The target was a pyridoxamine 5'-phosphate oxidase N-terminal domain-containing protein from Bacteroidota. Its site comprised a lysine-rich helix, the loop following it, and a nearby strand leading into an aspartate.

Target sequence: MLDQYFDELKKELSLGINKKGHPFRYVTLGTVDADGIPQLRTVVLRQVQDDLSLRIYTDSRSSKIAQLLQNPTASLLFYHPKKLLQVKVTATASIITDPTELAKYYTGVQPNSKKDYTTAQPPGATLSNPDEVSYLEATHFFTIIAFAPTQIEYLQLKRPNHIRASFTKTNDEWEGRFINP

Starting design, a helical minibinder of 71 residues: GYTEEDVDYMWDILLDILFELQKEDKETYNEFYEYLSSQDKDHWSDDSEFEFLSEYSKIVYKKLEEVKKNQ

Predicted complex (target, then binder):
Amino acid sequence: MLDQYFDELKKELSLGINKKGHPFRYVTLGTVDADGIPQLRTVVLRQVQDDLSLRIYTDSRSSKIAQLLQNPTASLLFYHPKKLLQVKVTATASIITDPTELAKYYTGVQPNSKKDYTTAQPPGATLSNPDEVSYLEATHFFTIIAFAPTQIEYLQLKRPNHIRASFTKTNDEWEGRFINP
Amino acid sequence: GYTEEDVDYMWDILLDILFELQKEDKETYNEFYEYLSSQDKDHWSDDSEFEFLSEYSKIVYKKLEEVKKNQ
Repeated sequence: MLDQYFDELKKELSLGINKKGHPFRYVTLGTVDADGIPQLRTVVLRQVQDDLSLRIYTDSRSSKIAQLLQNPTASLLFYHPKKLLQVKVTATASIITDPTELAKYYTGVQPNSKKDYTTAQPPGATLSNPDEVSYLEATHFFTIIAFAPTQIEYLQLKRPNHIRASFTKTNDEWEGRFINP
Repeated sequence: GYTEEDVDYMWDILLDILFELQKEDKETYNEFYEYLSSQDKDHWSDDSEFEFLSEYSKIVYKKLEEVKKNQ
């Protein structure tokens, strides 16, 4: 019973990576800044590992990197609007620093997308106008954030009753329970 | 031709088989999953996607059976 919902969320996460147009490609990432303020932004799901670790690509100069270095607690929220399915992942973040691993995945980034990691100014820097965006030729700030999940929540809105389940990782195993929607 | 629903069904089949392979042989699973993820699917039609998923499911299933026999 619970196994079918866990299997479904695993499949949907994998489809976010592998199926064109799947809504789990875009995920809301929640972090906490130095003042304790919650910060949200959309990120692109890039990898789902066999242990359900999730990975995204970002610019090492971004505020989310600074926030996660100070407080590695994160939430990732996925929503499938046709299925009315929400999946929330609570995780601990780590920043990938191994140059060999970074080079491996940066090589696979599409050429037009590589420019996203080469802007002369960091993400969030003030500009007089959008035409001031400029790009470096020999330098990039590509990095990877890995999220190690500790809890996953499944919510599907349907009739006669919505389905809500919580999965908690303990000793490398997932234990699930139904909870009230 | 094949519909979006046909394609969704084949994704479900492939992922079921892949996740069974993952339970049996993590290293082999990683190789098959990396191949799947490396495909440039942005330009596939529903027919092309269905045909790939159908054929790849057979390949993964055959490998899953081989792995089970060796354990």

Nothing was measured experimentally; all structures and binding effects were computational predictions.

In the starting model, the binder's first helix lay against target K10, K11, S14 and L15, while its second reached target N18 and D50. Each mutant was made from, and compared with, the best design so far, called the incumbent. Mutations always refer to the binder.

## Mutant 1: D12S and K41L

Binder D12, in the first helix, formed a salt bridge with target K11, and binder K41, in a loop, rested on target N18. Replacing both gave a mutant that underperformed the starting design in silico and was dropped. It had no reliable modelled placement, so contacts could not show which loss mattered.

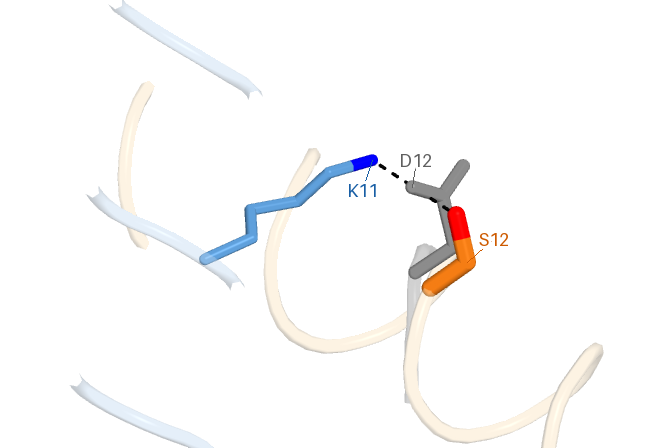
Close-up of D12S beside target K11, with the old side chain gray, the new one orange and the target blue. Here and below, any dashes link polar atoms that lie close in one sampled model; a bond that most other predictions lack is treated as absent in the text.

## Mutant 2: N30R

Binder N30, in the second helix, had no consistent partner on the target. With arginine there, the design outperformed the start in silico and became the incumbent. R30 lay against target D50 and formed a salt bridge with it, while binder K26 lost its own bridge to that residue. Arginine, longer than asparagine and positively charged, probably offered the carboxylate a better placed partner.

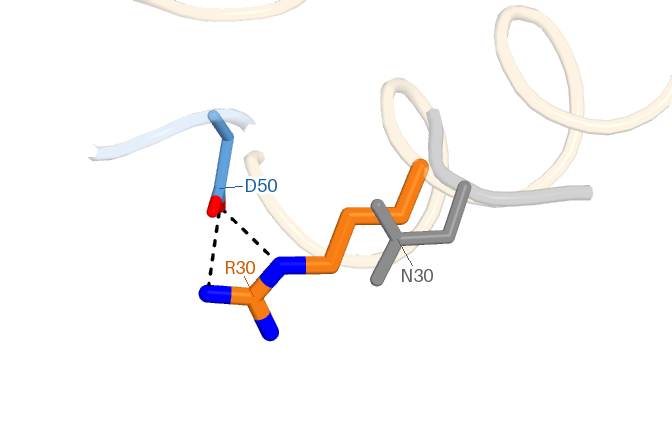
Close-up of N30R with target D50.

## Mutant 3: L15M

Methionine replaced binder L15, which sat in the first helix against target K11, S14 and L15. The mutant ran about level with the incumbent in silico and was not kept. M15 still touched target K11 and L15 but not S14, and binder Y33 lost a hydrogen bond to that serine. Another hydrophobic side chain of similar size was apparently an even trade.

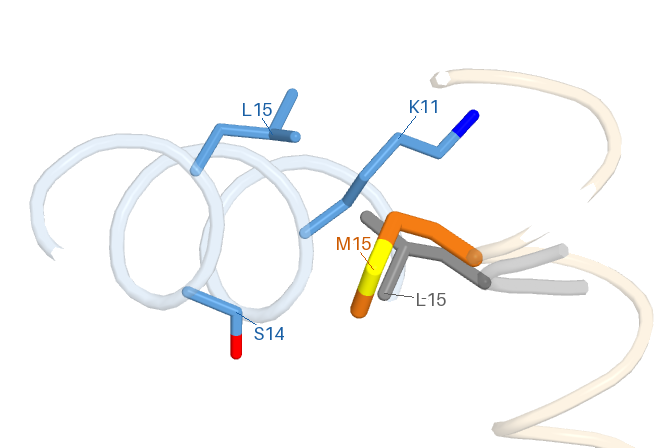
Close-up of L15M with target K11, S14 and L15.

## Mutant 4: D12S and R30N

These mutations removed the charges of binder D12 and R30, which paired with target K11 and D50 respectively. In silico the mutant underperformed, and R30 stayed. S12 hydrogen-bonded to target K11, whereas N30 found no steady partner. Binder K26 regained its bridge to target D50 and binder E4 gained one to target K82, but binder Y29 and Y33 each lost a contact. Undoing N30R plausibly explained the setback. This mutant also differed from mutant 1 only in retaining K41, which suggested that K41L had cost that design its placement.

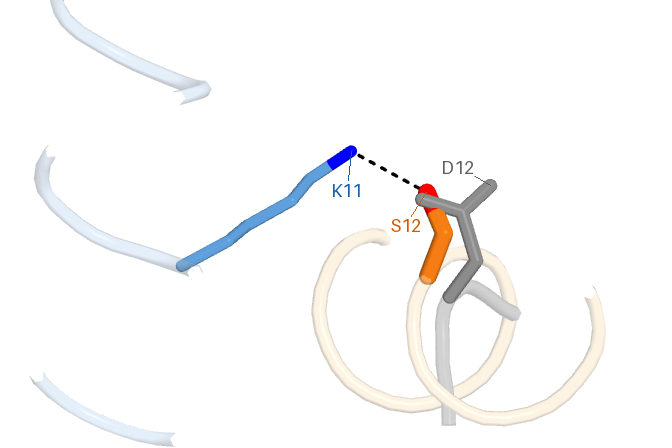
Close-up of D12S with target K11.

## Mutant 5: Q22R and D42G

Binder Q22, in the first helix, hydrogen-bonded to target K10 and the backbone of target D50, while binder loop residue D42 only grazed target K20. The double mutant underperformed in silico and was set aside. R22 kept the backbone bond and leaned on target D50, but brought a positive charge close to target K10. G42 made a backbone hydrogen bond to target K20. Charge repulsion was a likely cost, although glycine may also have loosened the loop.

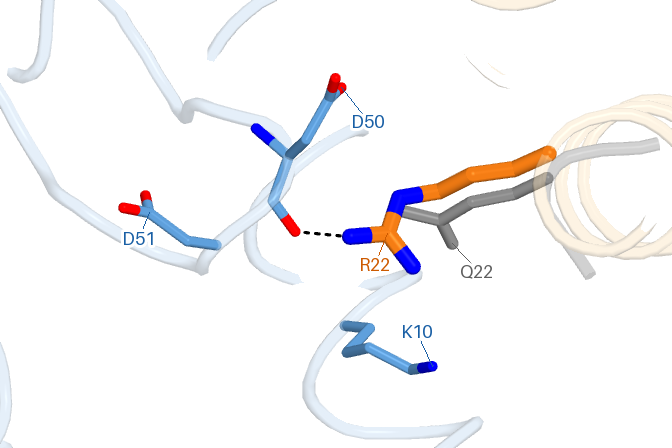
Close-up of Q22R with target K10, D50 and D51.

## Mutant 6: F19E and D42Y

Glutamate replaced binder F19, whose ring extended from the first helix across target K10 and K11, and tyrosine replaced binder D42 at the edge of target K20. The result underperformed the incumbent by a wide margin in silico, with no dependable binding geometry. Although glutamate complements lysine's charge, it probably could not replace a ring covering the lysines' hydrocarbon stems. The tyrosine's share was unknown.

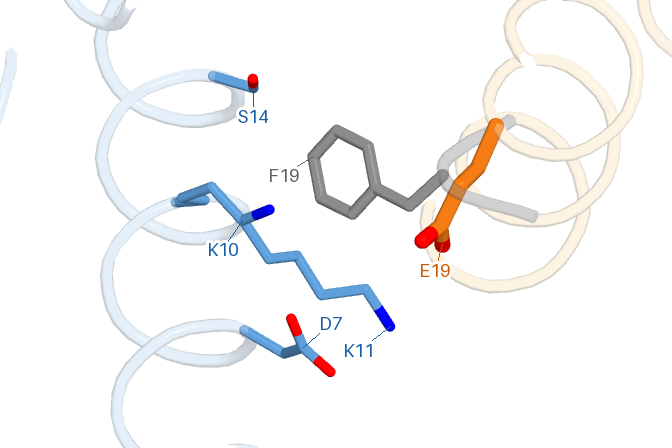
Close-up of F19E with target D7, K10, K11 and S14.

## Mutant 7: D8I and L15D

In the first helix, binder D8 formed a salt bridge with target K19, and binder L15 nestled among target K11, S14 and L15. Mutating both made the design underperform severely in silico, and no convincing complex emerged. The pair removed a salt bridge and put a charge into a largely nonpolar contact; either could have been damaging.

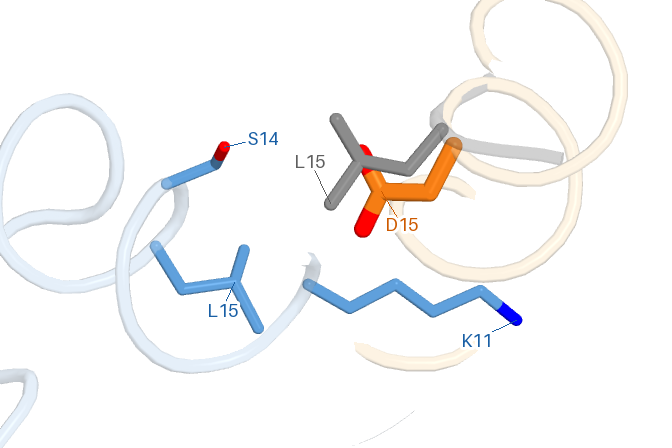
Close-up of L15D, laid onto the earlier design's pose, with target K11, S14 and L15.

## Mutant 8: Y29F and S37N

Both mutations fell in the second helix, where binder Y29 touched target D50 and binder S37 hydrogen-bonded to target N18. Together they outperformed the incumbent in silico and were carried forward. F29 and N37 kept those interactions, and the changes appeared around them. Binder K23 gained a salt bridge to target D7, and binder K41 a hydrogen bond to target N18. Binder Y33 exchanged its bond to target N18 for one to the backbone of target V48, while binder R30 lost its packing against target D50. The gain may have come from this resettling of the interface, which could not be assigned to either mutation alone.

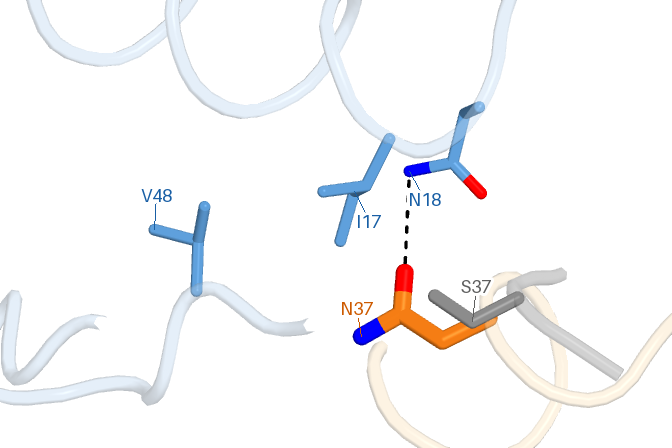
Close-up of S37N with target I17, N18 and V48.

## Mutant 9: F19H and L36I

Binder F19 covered target K10 and K11, and binder L36, in the second helix, lay against target N18. With histidine and isoleucine in their places, the design heavily underperformed in silico and could not be positioned with confidence. Histidine's more polar ring may have suited the lysine stems poorly, or beta-branched isoleucine may have disturbed the helix.

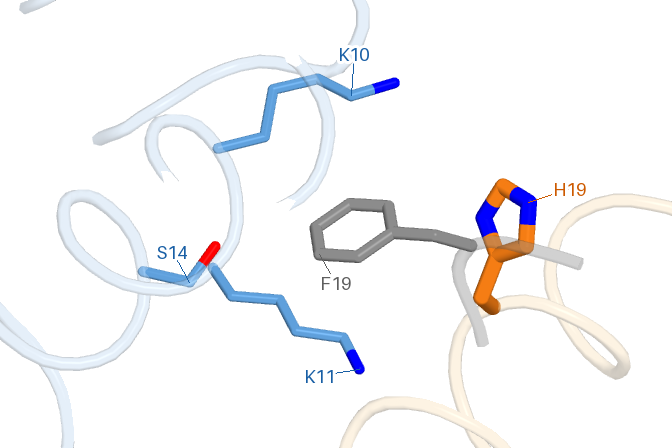
Close-up of F19H with target K10, K11 and S14.

## Mutant 10: L15V and K41R

Valine replaced binder L15 against target K11, S14 and L15, and arginine replaced binder K41, which touched and hydrogen-bonded to target N18. Conservative as both mutations looked, the mutant greatly underperformed in silico, leaving no trustworthy contacts. Valine may have been too short to reach the target helix, or arginine too bulky for the lysine's place.

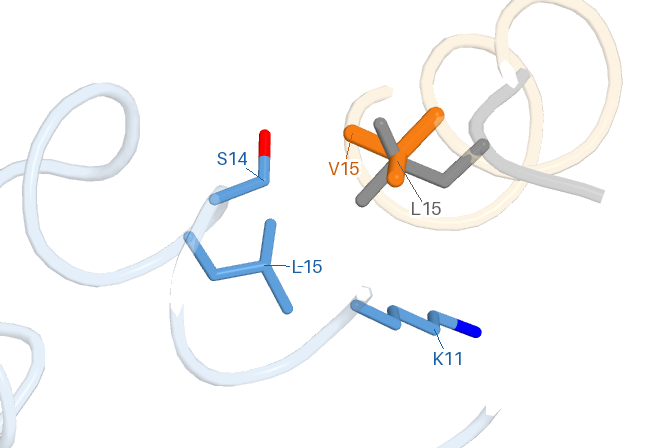
Close-up of L15V with target K11, S14 and L15.

## Mutant 11: F19L

Binder F19, lying over target K10 and K11, was changed alone to leucine. In silico this roughly matched the incumbent, so phenylalanine remained. L19 touched both lysines and also target D7. Set beside the glutamate and histidine mutants, this suggested that the position needed hydrophobic bulk more than an aromatic ring.

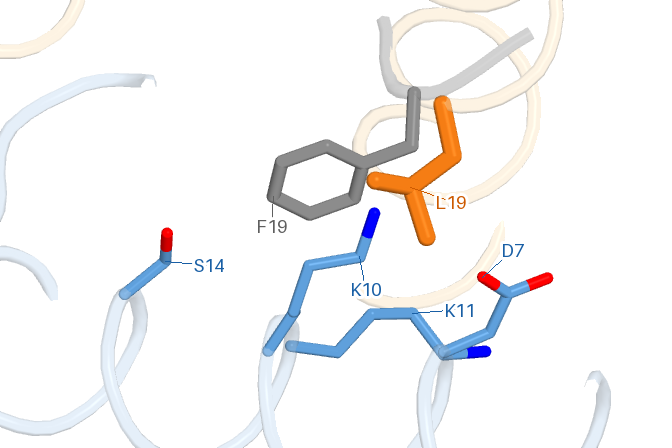
Close-up of F19L with target D7, K10, K11 and S14.

## Mutant 12: D16E and Y33I

Binder D16, in the first helix, formed a salt bridge with target K11. Binder Y33, in the second, lay against target S14 and hydrogen-bonded to both that serine and the backbone of target V48. The mutant underperformed sharply in silico, and its placement was unresolved. Isoleucine lacks tyrosine's reach and hydroxyl, making it a plausible cause, but the longer glutamate could also have misaligned the salt bridge.

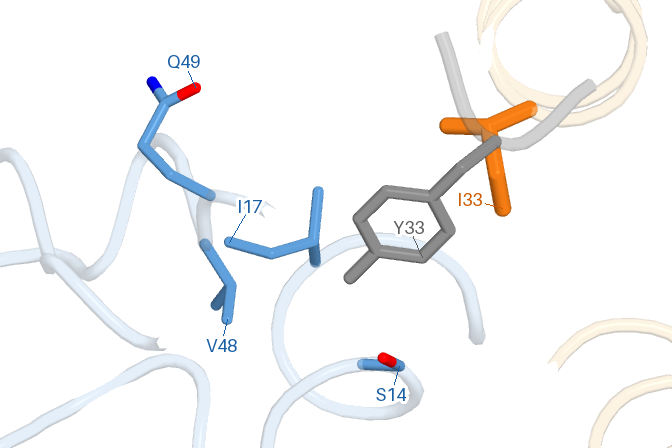
Close-up of Y33I with target S14, I17, V48 and Q49.

## Mutant 13: Q22I and L36Y

Binder Q22 hydrogen-bonded to target K10 and the backbone of target D50, while binder L36 rested on target N18. The incumbent far outperformed this mutant in silico, and no credible complex was obtained. Isoleucine's side chain cannot make glutamine's hydrogen bonds, and tyrosine may have crowded target N18; the two effects were not separated.

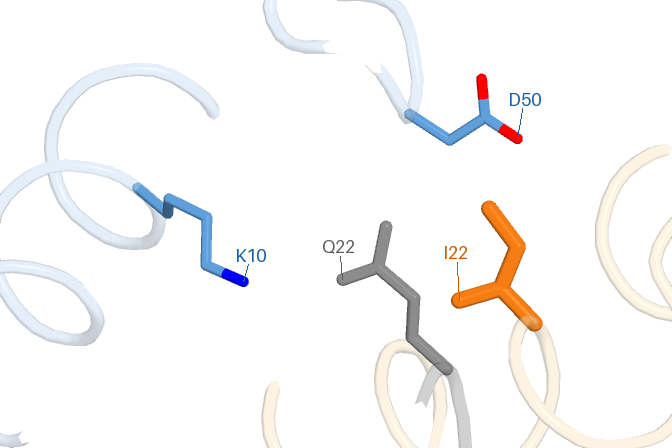
Close-up of Q22I with target K10 and D50.

## Mutant 14: L15D

Aspartate again replaced binder L15 against target K11, S14 and L15, this time as the only mutation. The design underperformed drastically in silico and had no well-defined position on the target. Burying a short, charged side chain against a leucine and a lysine stem was probably too costly. This mutation alone might therefore have accounted for mutant 7.

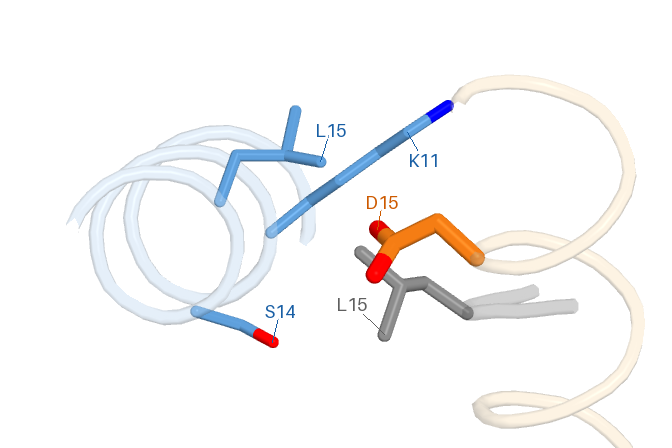
Close-up of L15D with target K11, S14 and L15.

## Mutant 15: L15M

Binder L15, still touching target K11, S14 and L15, was changed to methionine in a design that now carried F29 and N37. Here it outperformed in silico, giving a new incumbent. M15 contacted target K11 and L15, and binder F19 extended onto target S14. Binder D12 lost its bridge to target K11, and binder D42 its backbone bond to target K20. Since the same mutation had been neutral in mutant 3, its value evidently depended on its surroundings; flexible methionine perhaps fitted the resettled interface better.

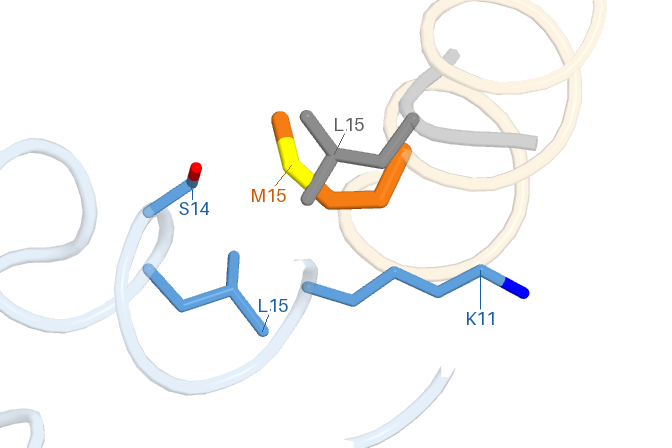
Close-up of L15M with target K11, S14 and L15.

## Mutant 16: D12S and E49M

By now binder D12 had no persistent target contact, and neither did binder E49 in the third helix. The double mutant outperformed the incumbent in silico and replaced it. Neither new side chain steadily touched the target. In the binder's loop, D40 gained a hydrogen bond to target Q110 and D42 a salt bridge to target R25, while binder Q22 lost its bond to the backbone of target D50. Contacts at the mutated positions did not explain the gain.

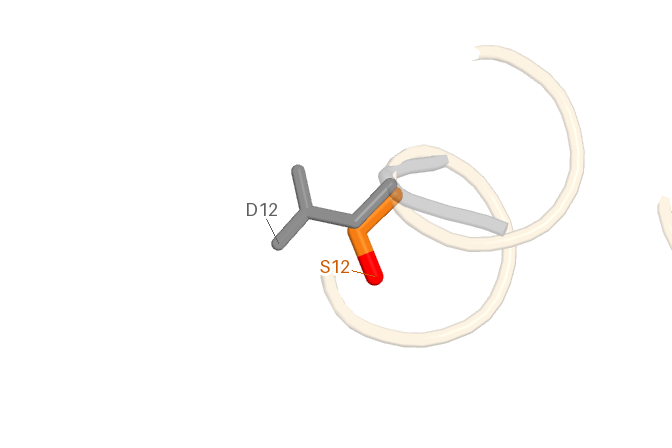
Close-up of D12S, with no target residue near enough to be drawn.

## The final design

Mutant 16 was the best overall. Carrying D12S, L15M, Y29F, N30R, S37N and E49M, it far outperformed the starting design in silico, and its interface was predicted with confidence.

Final sequence: GYTEEDVDYMWSILMDILFELQKEDKETFREFYEYLNSQDKDHWSDDSMFEFLSEYSKIVYKKLEEVKKNQ

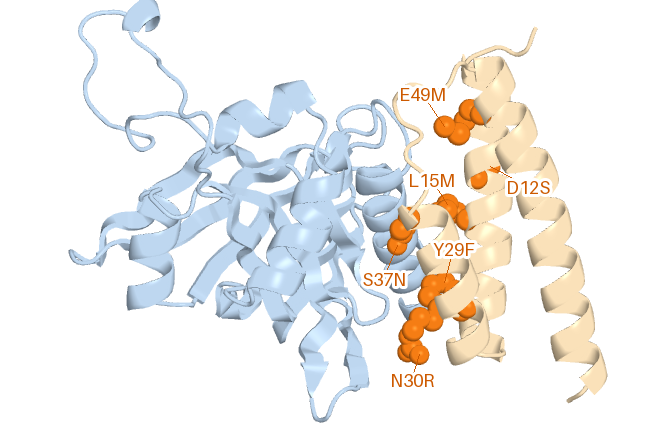
The whole final complex, with the target pale blue, the binder pale orange and the side chains that differ from the start as orange spheres.

## What the predictions favored

The predictions favored a hydrophobic stripe on the binder's first helix, with W11, M15 and F19 covering target L15 and the neighboring lysine stems. Binder position 15 accepted leucine or methionine, and position 19 phenylalanine or leucine. Complementary polar groups bordered the stripe: binder D8, D16, Q22 and K23 met target K19, K11, K10 and D7 respectively.

On the second helix, the favored arrangement set F29 and a long cation, R30, against target D50, with binder Y33 reaching the backbone of target V48. Binder L36, N37 and K41 surrounded target N18 with packing and hydrogen bonds, and the binder's loop engaged target K20, R25 and Q110.

The clearest thing to avoid was aspartate at binder position 15. Double mutants argued, less directly, against a polar residue at 19, valine at 15, arginine or isoleucine at 22, and replacing Y33, L36 or K41. Despite its many lysines, the site appeared to prefer nonpolar contact at its center and paired charges around the rim.